User: The target is the arsenate reductase ArsC: MPETDPVSTENTDHVEPPQPTVLFVCARNAGRSQMADAFLSELAGDRVRVHSAGPQPGERINPLVVQAMAEVGIDLSGRTPTQLTDAAVGESDVVVTTSGADACTTLPGQDHEDWPVEDVAGKTLAEVRAIRDDIRVRVELLAARLAPTSGPGER

The starting design is a 66-residue minibinder: HLSFEEQKEILKMMLRILMQYVRRRRAASPDGRLTPREYMIFGRITRRIRAALRRVRARERAAAAQ

Predicted starting complex, target first:
């Protein structure tokens, strides 16, 4: 039987998802993965499903992260750290982990990227800003790969 | 016939079970890796389940737009 949805009239050669799912993972989902999630959601949230989680979620997002993201116009106040689950990993097309985390097992056929980005715990605001800016660049490159905007900057 | 949420939960449960099985297979392997055949088979299963989940989500979005 068809390997794609029943309404598809195209080929099934690459099994490309119509809306890719990206999962960002850091230990507590209170810093790095929250920033990555928010940046990608801003850039491509209408074309990409974006989630983030951690194996040991914190009670809240790091306050310096909230401040650093607010400085660039992104409000994290409605977000809460989320527990990483096997289902969330399994359903993702791309899993991004930070700093050599073996926090999750990925399935064969998933794209897995590990970003060597420092933990924000215990850092100064200036250090958190540098981490924020590093993550922003990495997200911009990822977004360009996964959800290119059709020359639209133009509208 | 199942609601969109029930369909998604079944598919997510299947992915969770597959994850657990893959962990056991890796743990049983001398080098911690799946064999090439295991990698190919589990990759196919994963892609089929994810494709089904995408279809359910697309139908859910279409219904919500009505």
């Amino acid at each position: 039987m068809p390997e794609t949805d029943p309404v598809s009239t195209e080929n099934t050669d690459h099994v490309e998802p119509p809306q890719p799912t990206v999962l960002f993972v850091c230990a507590r989902n209170a810093g790095r993965s929250q920033m990555a999630d928010a940046f990608l959601s801003e850039l491509a949230g209408d074309r990409v499903r974006v989630h983030s989680a951690g194996p040991q979620p914190g009670e809240r997002i790091n306050p310096l992260v909230v401040q650093a993201m607010a400085e660039v116009g992104i409000d994290l106040s409605g977000r809460t750290p989320t527990q990483l689950t096997d289902a969330a990993v399994g359903e993702s097309d791309v899993v991004v982990t930070t700093s050599g985390a073996d926090a999750c097992t990925t399935l064969p056929g998933q794209d897995h990227e590990d970003w060597p980005v420092e933990d924000v715990a215990g850092k100064t605001l200036a250090e958190v800003r540098a981490i924020r800016d590093d993550i922003r660049v990495r997200v911009e490159l990822l977004a360009a790969r996964l959800a290119p905007t059709s020359g639209p900057g133009e509208r | 016939h199942l609601s969109f949420e029930e369909q998604k939960e079944i598919l997510k449960m299947m992915l969770r079970i597959l994850m657990q099985y893959v962990r056991r297979r890796r743990a049983a392997s001398p080098d911690g890796r799946l064999t090439p055949r295991e990698y190919m088979i589990f990759g196919r299963i994963t892609r089929r389940i994810r494709a089904a989940l995408r279809r359910v989500r697309a139908r859910e979005r279409a219904a919500a737009a009505q």

How does it sit on the target?

Expert: All structures and outcomes here are computed predictions, not laboratory measurements. The binder uses two helices. On helix 1, Leu18, Met19 and Val22 gather around target Leu107, while Arg23 pairs with target Asp86. Loop residue Leu34 joins Tyr39 and Phe42 of helix 2 against target Pro108. Farther along helix 2, Arg50 and Arg57 form salt bridges with target Asp93 and Glu91, respectively.

User: On helix 2, Arg54 grazes target Pro18 and Asp93, and Arg55 rests on target Asp5. Where does Arg54Leu/Arg55Gln land relative to the template, our best design so far?

Expert: Below it in predicted binding. Leu54 only brushes the target and Gln55 makes no lasting contact. Losing two positive charges near acidic residues may be the cost.

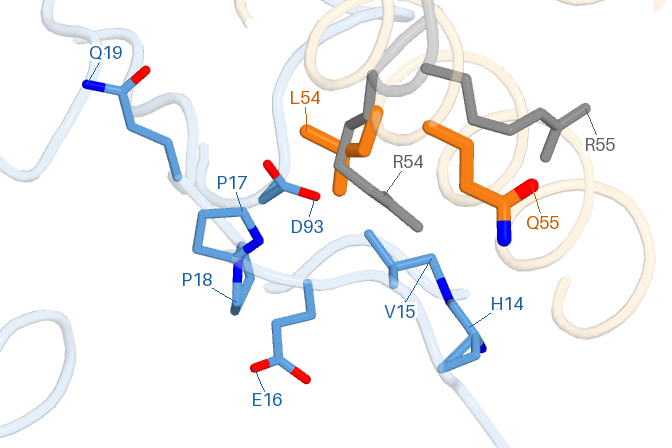
Arg54Leu/Arg55Gln near target Pro18, Gln19 and Asp93, with old side chains gray, new ones orange and target residues blue. In every panel, a dashed line is a polar contact in that particular model; only those that persist from model to model count as bonds in the text.

User: Would Arg50Asn/Arg54Trp/Arg57Trp, replacing the arginines facing target Glu91 and Asp93, disrupt binding?

Expert: Yes, predicted binding is severely disrupted, and no reliable pose emerges. Removing two salt bridges is a plausible cause, though the bulky tryptophans could contribute.

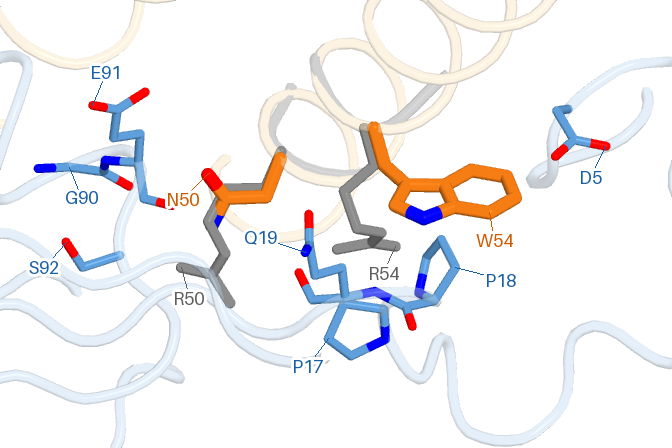
Arg50Asn and Arg54Trp overlaid on the template's pose, near target Pro18 and Glu91.

User: Arg23 hydrogen-bonds to target Thr105 besides pairing with target Asp86. Does Arg23Thr bind more tightly than the template?

Expert: No, less tightly in the model. The binder shifts, and Thr23 just skims target Thr105. Short and neutral, threonine cannot replace the salt bridge.

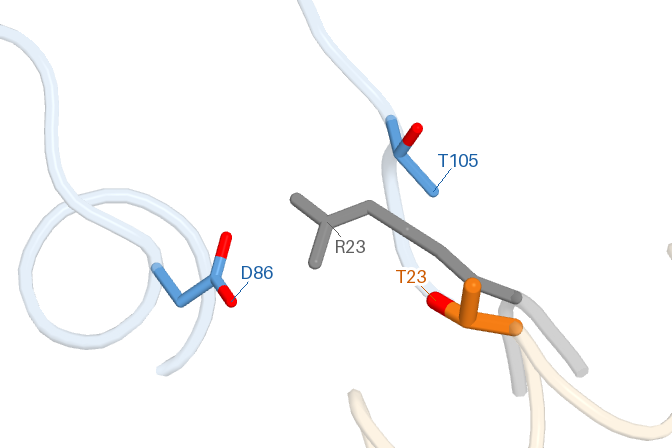
Arg23Thr beside target Asp86 and Thr105.

User: Arg59, on helix 2, has no stable target contact. Where does Arg59Ala land?

Expert: On par in predicted binding, so the template keeps Arg59. Alanine makes no contact either, which probably explains the indifference.

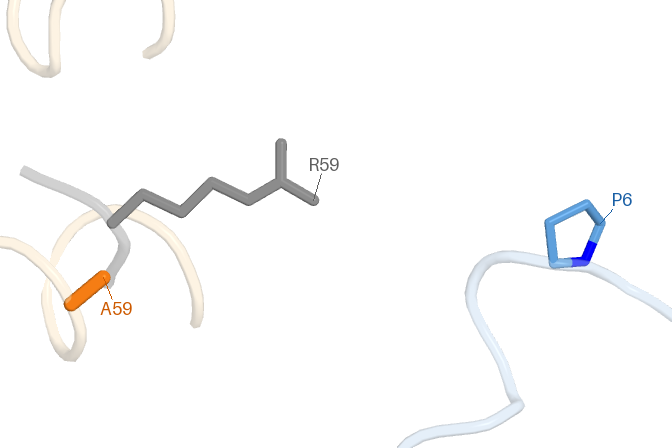
Arg59Ala with target Pro6.

User: Leu15, on helix 1, lies against target Gly90 and Glu91, and Arg50 also touches that glutamate. Would Leu15Met/Arg50Gln disrupt binding?

Expert: Yes, the predicted loss is large, with no dependable pose. Both the altered packing and the missing charge are suspects.

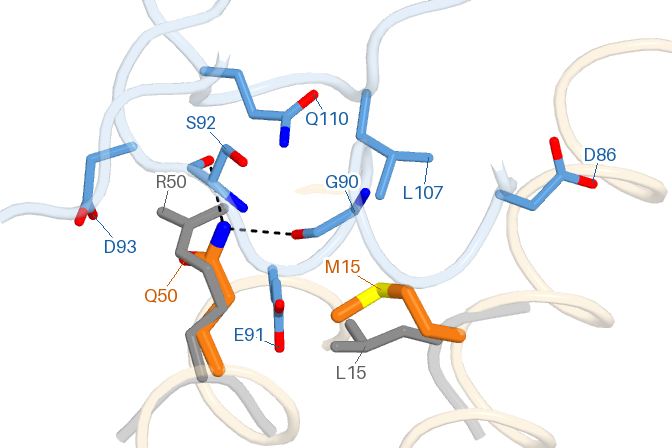
Leu15Met/Arg50Gln near target Gly90, Glu91 and Asp93.

User: Arg23 holds target Asp86, while on helix 2, Leu53 meets target Glu91 and Arg61 grazes target Gln19. Does Arg23Tyr/Leu53Met/Arg61Ile bind more tightly?

Expert: No, it is predicted to bind less tightly, and its placement is uncertain. That fits a need for positive charge at 23, though three changes share the result.

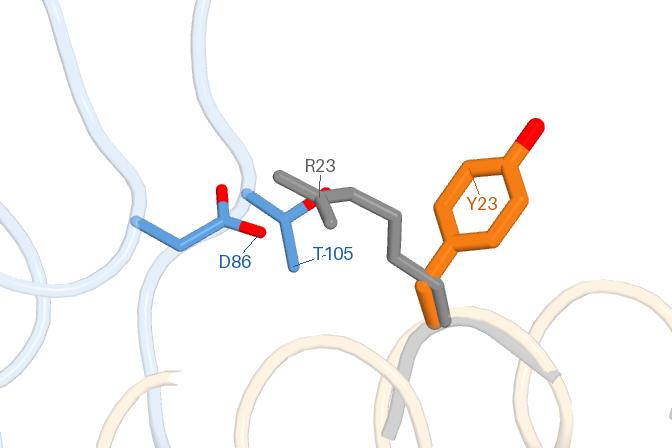
Arg23Tyr overlaid on the template's pose, beside target Asp86 and Thr105.

User: Arg57 pairs with target Glu91 but also presses against the like-charged target Arg49. Where does Arg57Gly land?

Expert: Below the template in predicted binding, without a trustworthy pose. The arginine's contacts seem to outweigh any repulsion, and glycine may also loosen the helix.

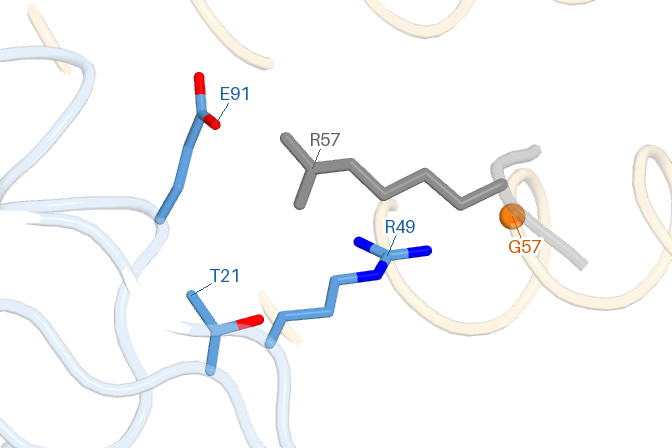
Arg57Gly near target Thr21, Arg49 and Glu91.

User: Leu15 covers target Gly90 and Glu91, while Arg54 only skims the surface. Would Leu15Thr/Arg54Ala disrupt binding?

Expert: Yes, modelled binding weakens. Thr15 keeps target Gly90 but loses Glu91, and Ala54 is out of contact. Threonine may be too small to stand in for leucine, although its effect is not isolated.

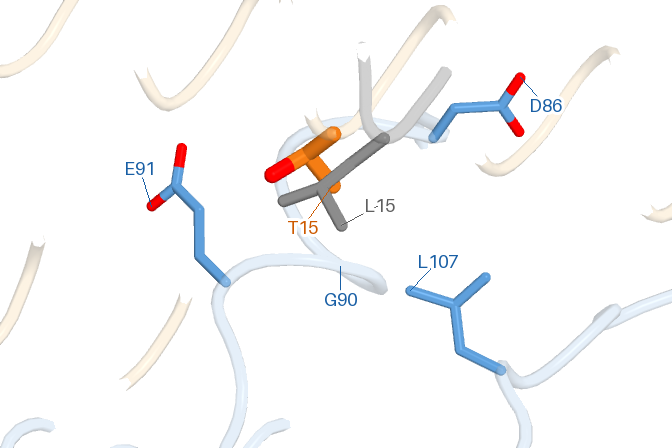
Leu15Thr beside target Gly90 and Glu91.

User: Tyr39 leans on target Pro108, and Arg23 and Arg57 both make salt bridges. Does Arg23Gln/Tyr39Phe/Arg57Tyr bind more tightly?

Expert: No, less tightly by prediction. Gln23 touches target Thr105, Phe39 stays on target Pro108, and Tyr57 hydrogen-bonds to target Glu91. These neutral contacts apparently cannot make up for two salt bridges.

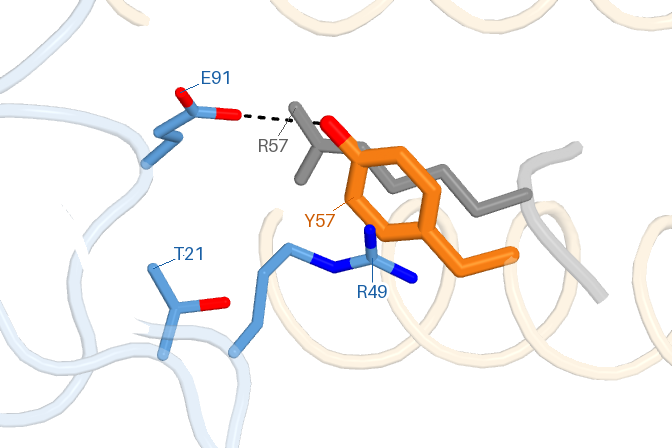
Arg57Tyr among target Thr21, Arg49 and Glu91.

User: Met19 spans target Asp86, Val89, Thr105 and Leu107, Arg23 pairs with that aspartate, and Leu34 meets target Pro108. Where does Met19Leu/Arg23Thr/Leu34Asn land?

Expert: Far below the template in predicted binding, with no convincing pose. Arg23Thr is already unfavorable alone, and disturbing two hydrophobic contacts probably adds to the damage.

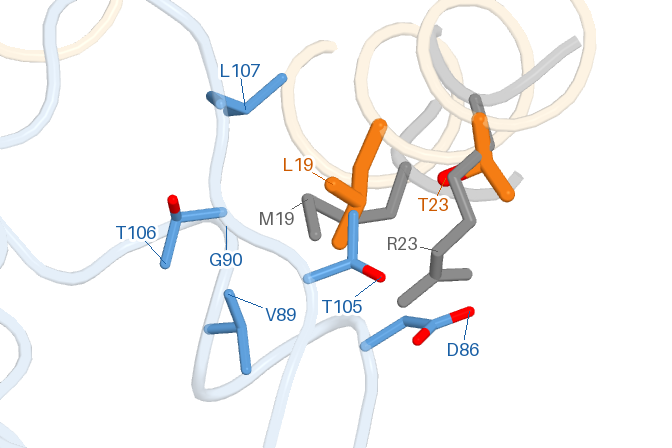
Met19Leu and Arg23Thr near target Asp86, Val89, Thr105 and Leu107.

User: On helix 1, Arg16 touches target Asp86. Neither Tyr21 nor helix 2's Ile41 engages the target. Would Arg16Glu/Tyr21Ile/Ile41Leu disrupt binding?

Expert: No, it enhances predicted binding, and this mutant becomes the template. Glu16 lies against target Asp86 and Ala87, Arg50 gains target Ser92, and Ile21 and Leu41 stay off the interface. The contacts do not readily explain the gain, since glutamate beside aspartate would normally repel.

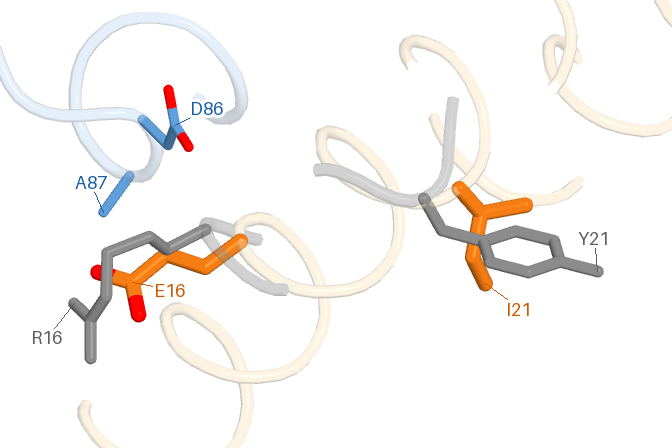
Arg16Glu and Tyr21Ile with target Asp86 and Ala87.

User: Arg37, on helix 2, makes no lasting target contact. Does Arg37Glu bind more tightly than the new template?

Expert: No, about as tightly in the model, and it is not kept. Glu37 also sits clear of the target, so its charge probably matters little.

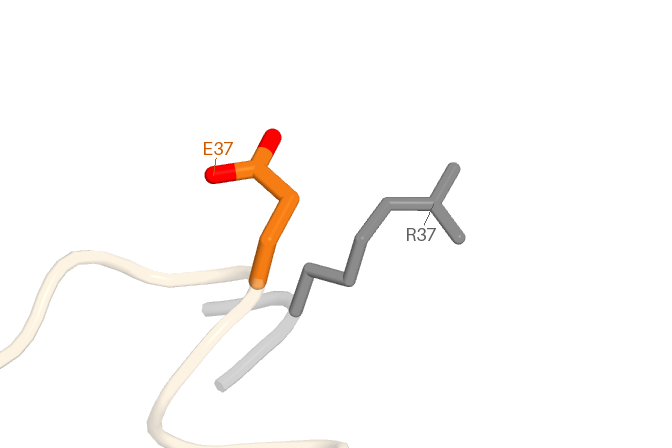
Arg37Glu, with no target residue near enough to draw.

User: Glu16 contacts target Asp86 and Ala87, and Tyr39 contacts target Pro108. Where does Glu16Met/Tyr39Trp land?

Expert: Below the template in computed binding. Both new residues keep those partners, Thr46 gains a hydrogen bond to the backbone of target Pro108, and binder Lys12 loses target Ala87. Tryptophan's bulk might alter the fit, but the contacts give no clear cause.

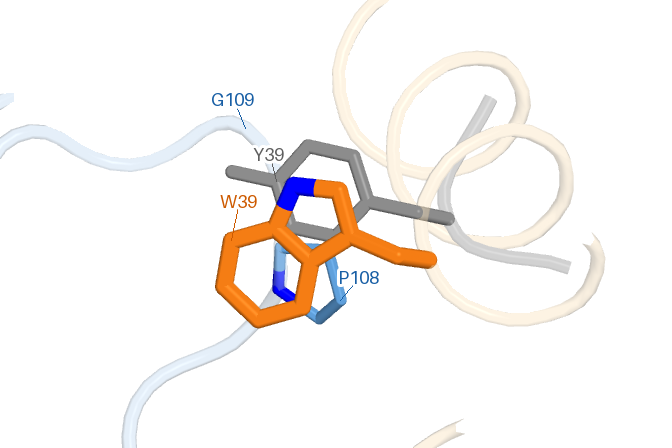
Tyr39Trp beside target Pro108 and Gly109.

User: Leu18 and Val22 cover target Leu107, and Arg54 now forms a salt bridge with target Asp93. Would Leu18Glu/Val22Met/Arg54His disrupt binding?

Expert: Yes, binding is expected to weaken. Met22 keeps valine's contacts, but Glu18 disengages and Leu34 loses target Pro108. His54 offers target Asp93 only a hydrogen bond. Reduced hydrophobic cover and the lost salt bridge could both matter.

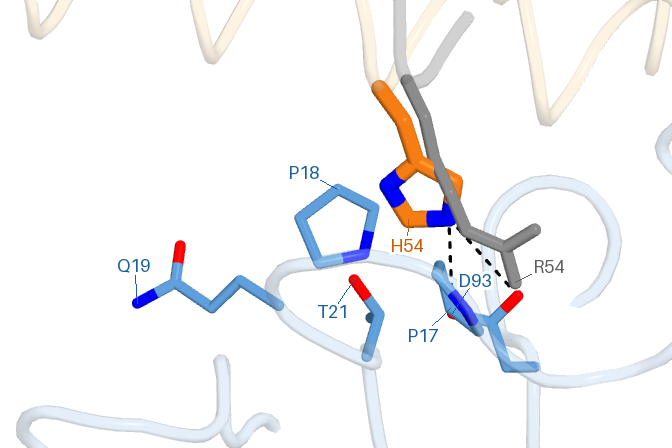
Arg54His near target Pro18, Gln19 and Asp93.

User: Thr46, on helix 2, touches target Leu107, while Met13 and Met40, one on each helix, are off the interface. Does Met13Ser/Met40Arg/Thr46Gly bind more tightly?

Expert: Yes, more tightly by prediction, making it the template. None of the new residues steadily contacts the target, but the binder shifts. Tyr39 gains a hydrogen bond to the backbone of target Gly109, while Arg50 loses its own bond there and settles against target Gly90. Glycine may make room for this, though no mutant tests it alone.

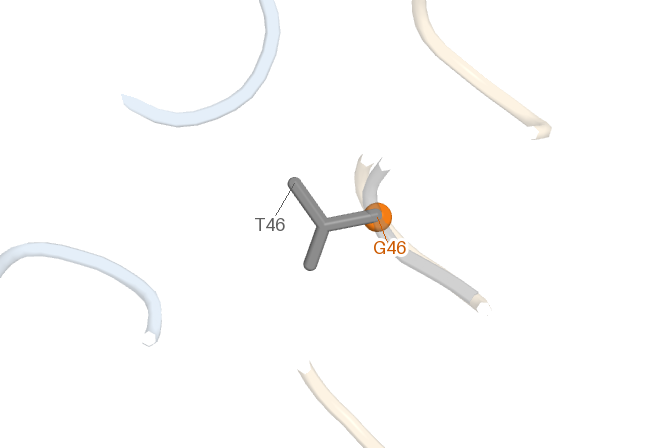
Thr46Gly, with the old binder overlaid on the new pose and no target residue near enough to draw.

User: Leu15 still meets target Gly90 and Glu91, and Arg50 now runs along target Gly90 to Asp93. Where does Leu15Val/Arg50Gly land?

Expert: Far below the template in predicted binding, and it cannot be placed reliably. Shortening both side chains probably leaves that stretch of the target poorly covered.

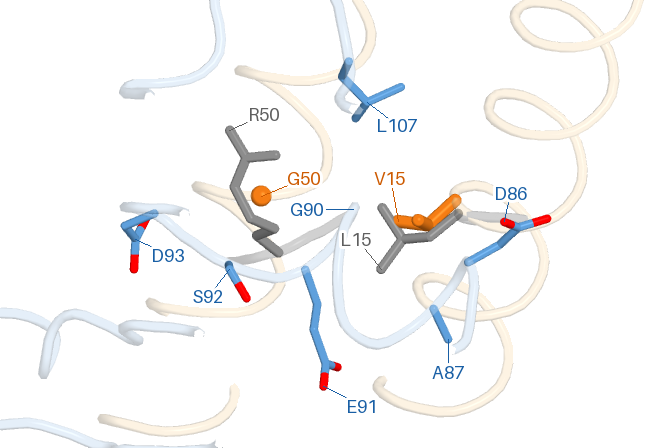
Leu15Val/Arg50Gly near target Gly90, Glu91, Ser92 and Asp93.

User: Arg23 pairs with target Asp86, and Ile49, on helix 2, has no stable target contact. Would Arg23Lys/Ile49Leu disrupt binding?

Expert: No, predicted binding improves, and both changes enter the template. Lys23 keeps the salt bridge and rests against target Thr105, while Glu16 leaves target Asp86. Unlike the earlier replacements at 23, lysine preserves the charge, which likely explains why it is tolerated. Leu49 makes no contact but could help indirectly.

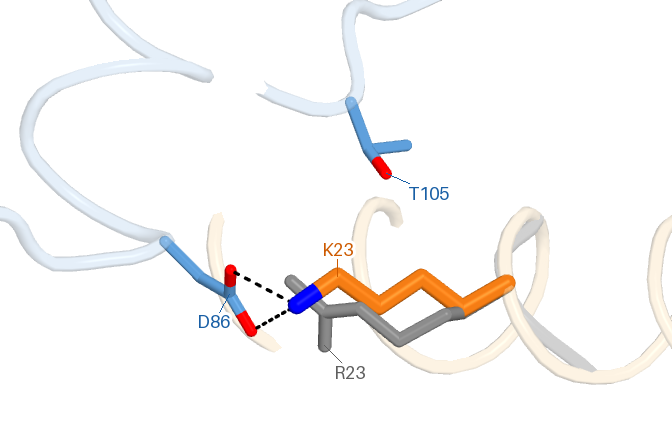
Arg23Lys beside target Asp86 and Thr105, with the old binder overlaid on the new pose.

User: Lys23 and Arg54 pair with target Asp86 and Asp93, and Arg26, on helix 1, hydrogen-bonds to the backbone of target Thr106. Does Lys23His/Arg26Phe/Arg54Tyr bind more tightly?

Expert: No, far less tightly in the model. His23 and Phe26 lie on target Thr105, and Tyr54 on target Pro18 and Gln19. Both salt bridges vanish, as do the backbone hydrogen bonds from Arg26 and Tyr39. Ring packing seems a poor substitute.

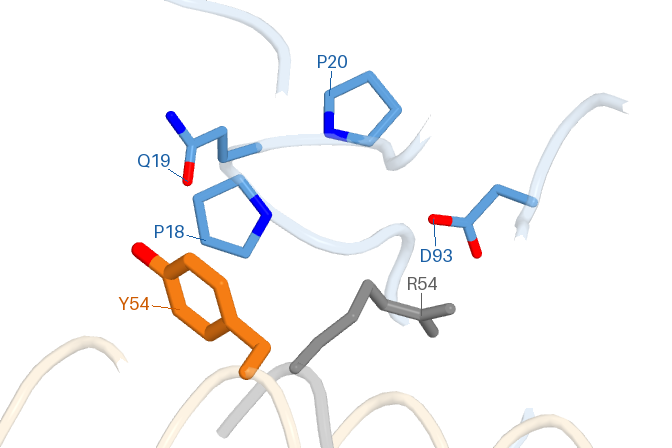
Arg54Tyr near target Pro18, Gln19 and Asp93.

User: Glu16 now touches only target Ala87. Where does Glu16Leu land?

Expert: Above the template in predicted binding, so it is kept. Leu16 covers target Asp86 and Ala87, plausibly adding packing without charge repulsion. Lys12, Arg54 and Arg57 gain contacts with target Glu91, Gln19 and Thr21, respectively, although Arg50 loses its salt bridge and some packing. Methionine also removes the charge, so its earlier setback may reflect its shape or the accompanying Tyr39Trp.

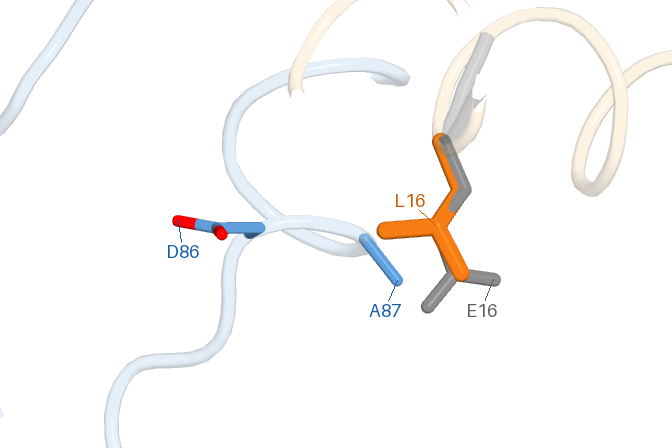
Glu16Leu beside target Asp86 and Ala87, with the old binder overlaid on the new pose.

User: Which design is best overall?

Expert: The one carrying Met13Ser/Arg16Leu/Tyr21Ile/Arg23Lys/Met40Arg/Ile41Leu/Thr46Gly/Ile49Leu. Its interface is confidently modelled, and its predicted binding is far better than the starting design's. Its sequence is: HLSFEEQKEILKSMLLILMQIVKRRRAASPDGRLTPREYRLFGRIGRRLRAALRRVRARERAAAAQ

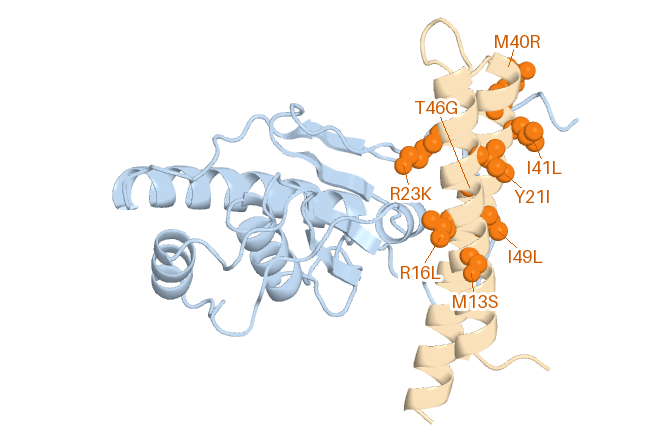
The final complex, with the target pale blue, the binder pale orange and side chains that differ from the start as orange spheres.

User: What does this target want from a binder?

Expert: The predictions favor a hydrophobic patch flanked by positive charges. Binder Leu18, Met19, Val22, Leu34, Tyr39 and Phe42 enclose target Leu107 and Pro108, with Arg26 and Tyr39 hydrogen-bonding to that loop's backbone. Leucine suits positions 15 and 16, against the target helix running through Asp86 and Glu91.

Around that patch, the favored salt bridges link binder Lys23, Arg54 and Arg57 to target Asp86, Asp93 and Glu91, respectively. Arg50 also looks worth keeping: every mutant replacing it fares far worse, although none changes it alone and it ends up touching only target Glu91.

The predictions argue against removing the charge at 23 or 57. More tentatively, since the changes come in groups, they disfavor shrinking Leu15, putting polar residues at 18 or 34, and trading interface arginines for aromatic rings. Single changes away from the interface, at 37 and 59, offer no predicted gain.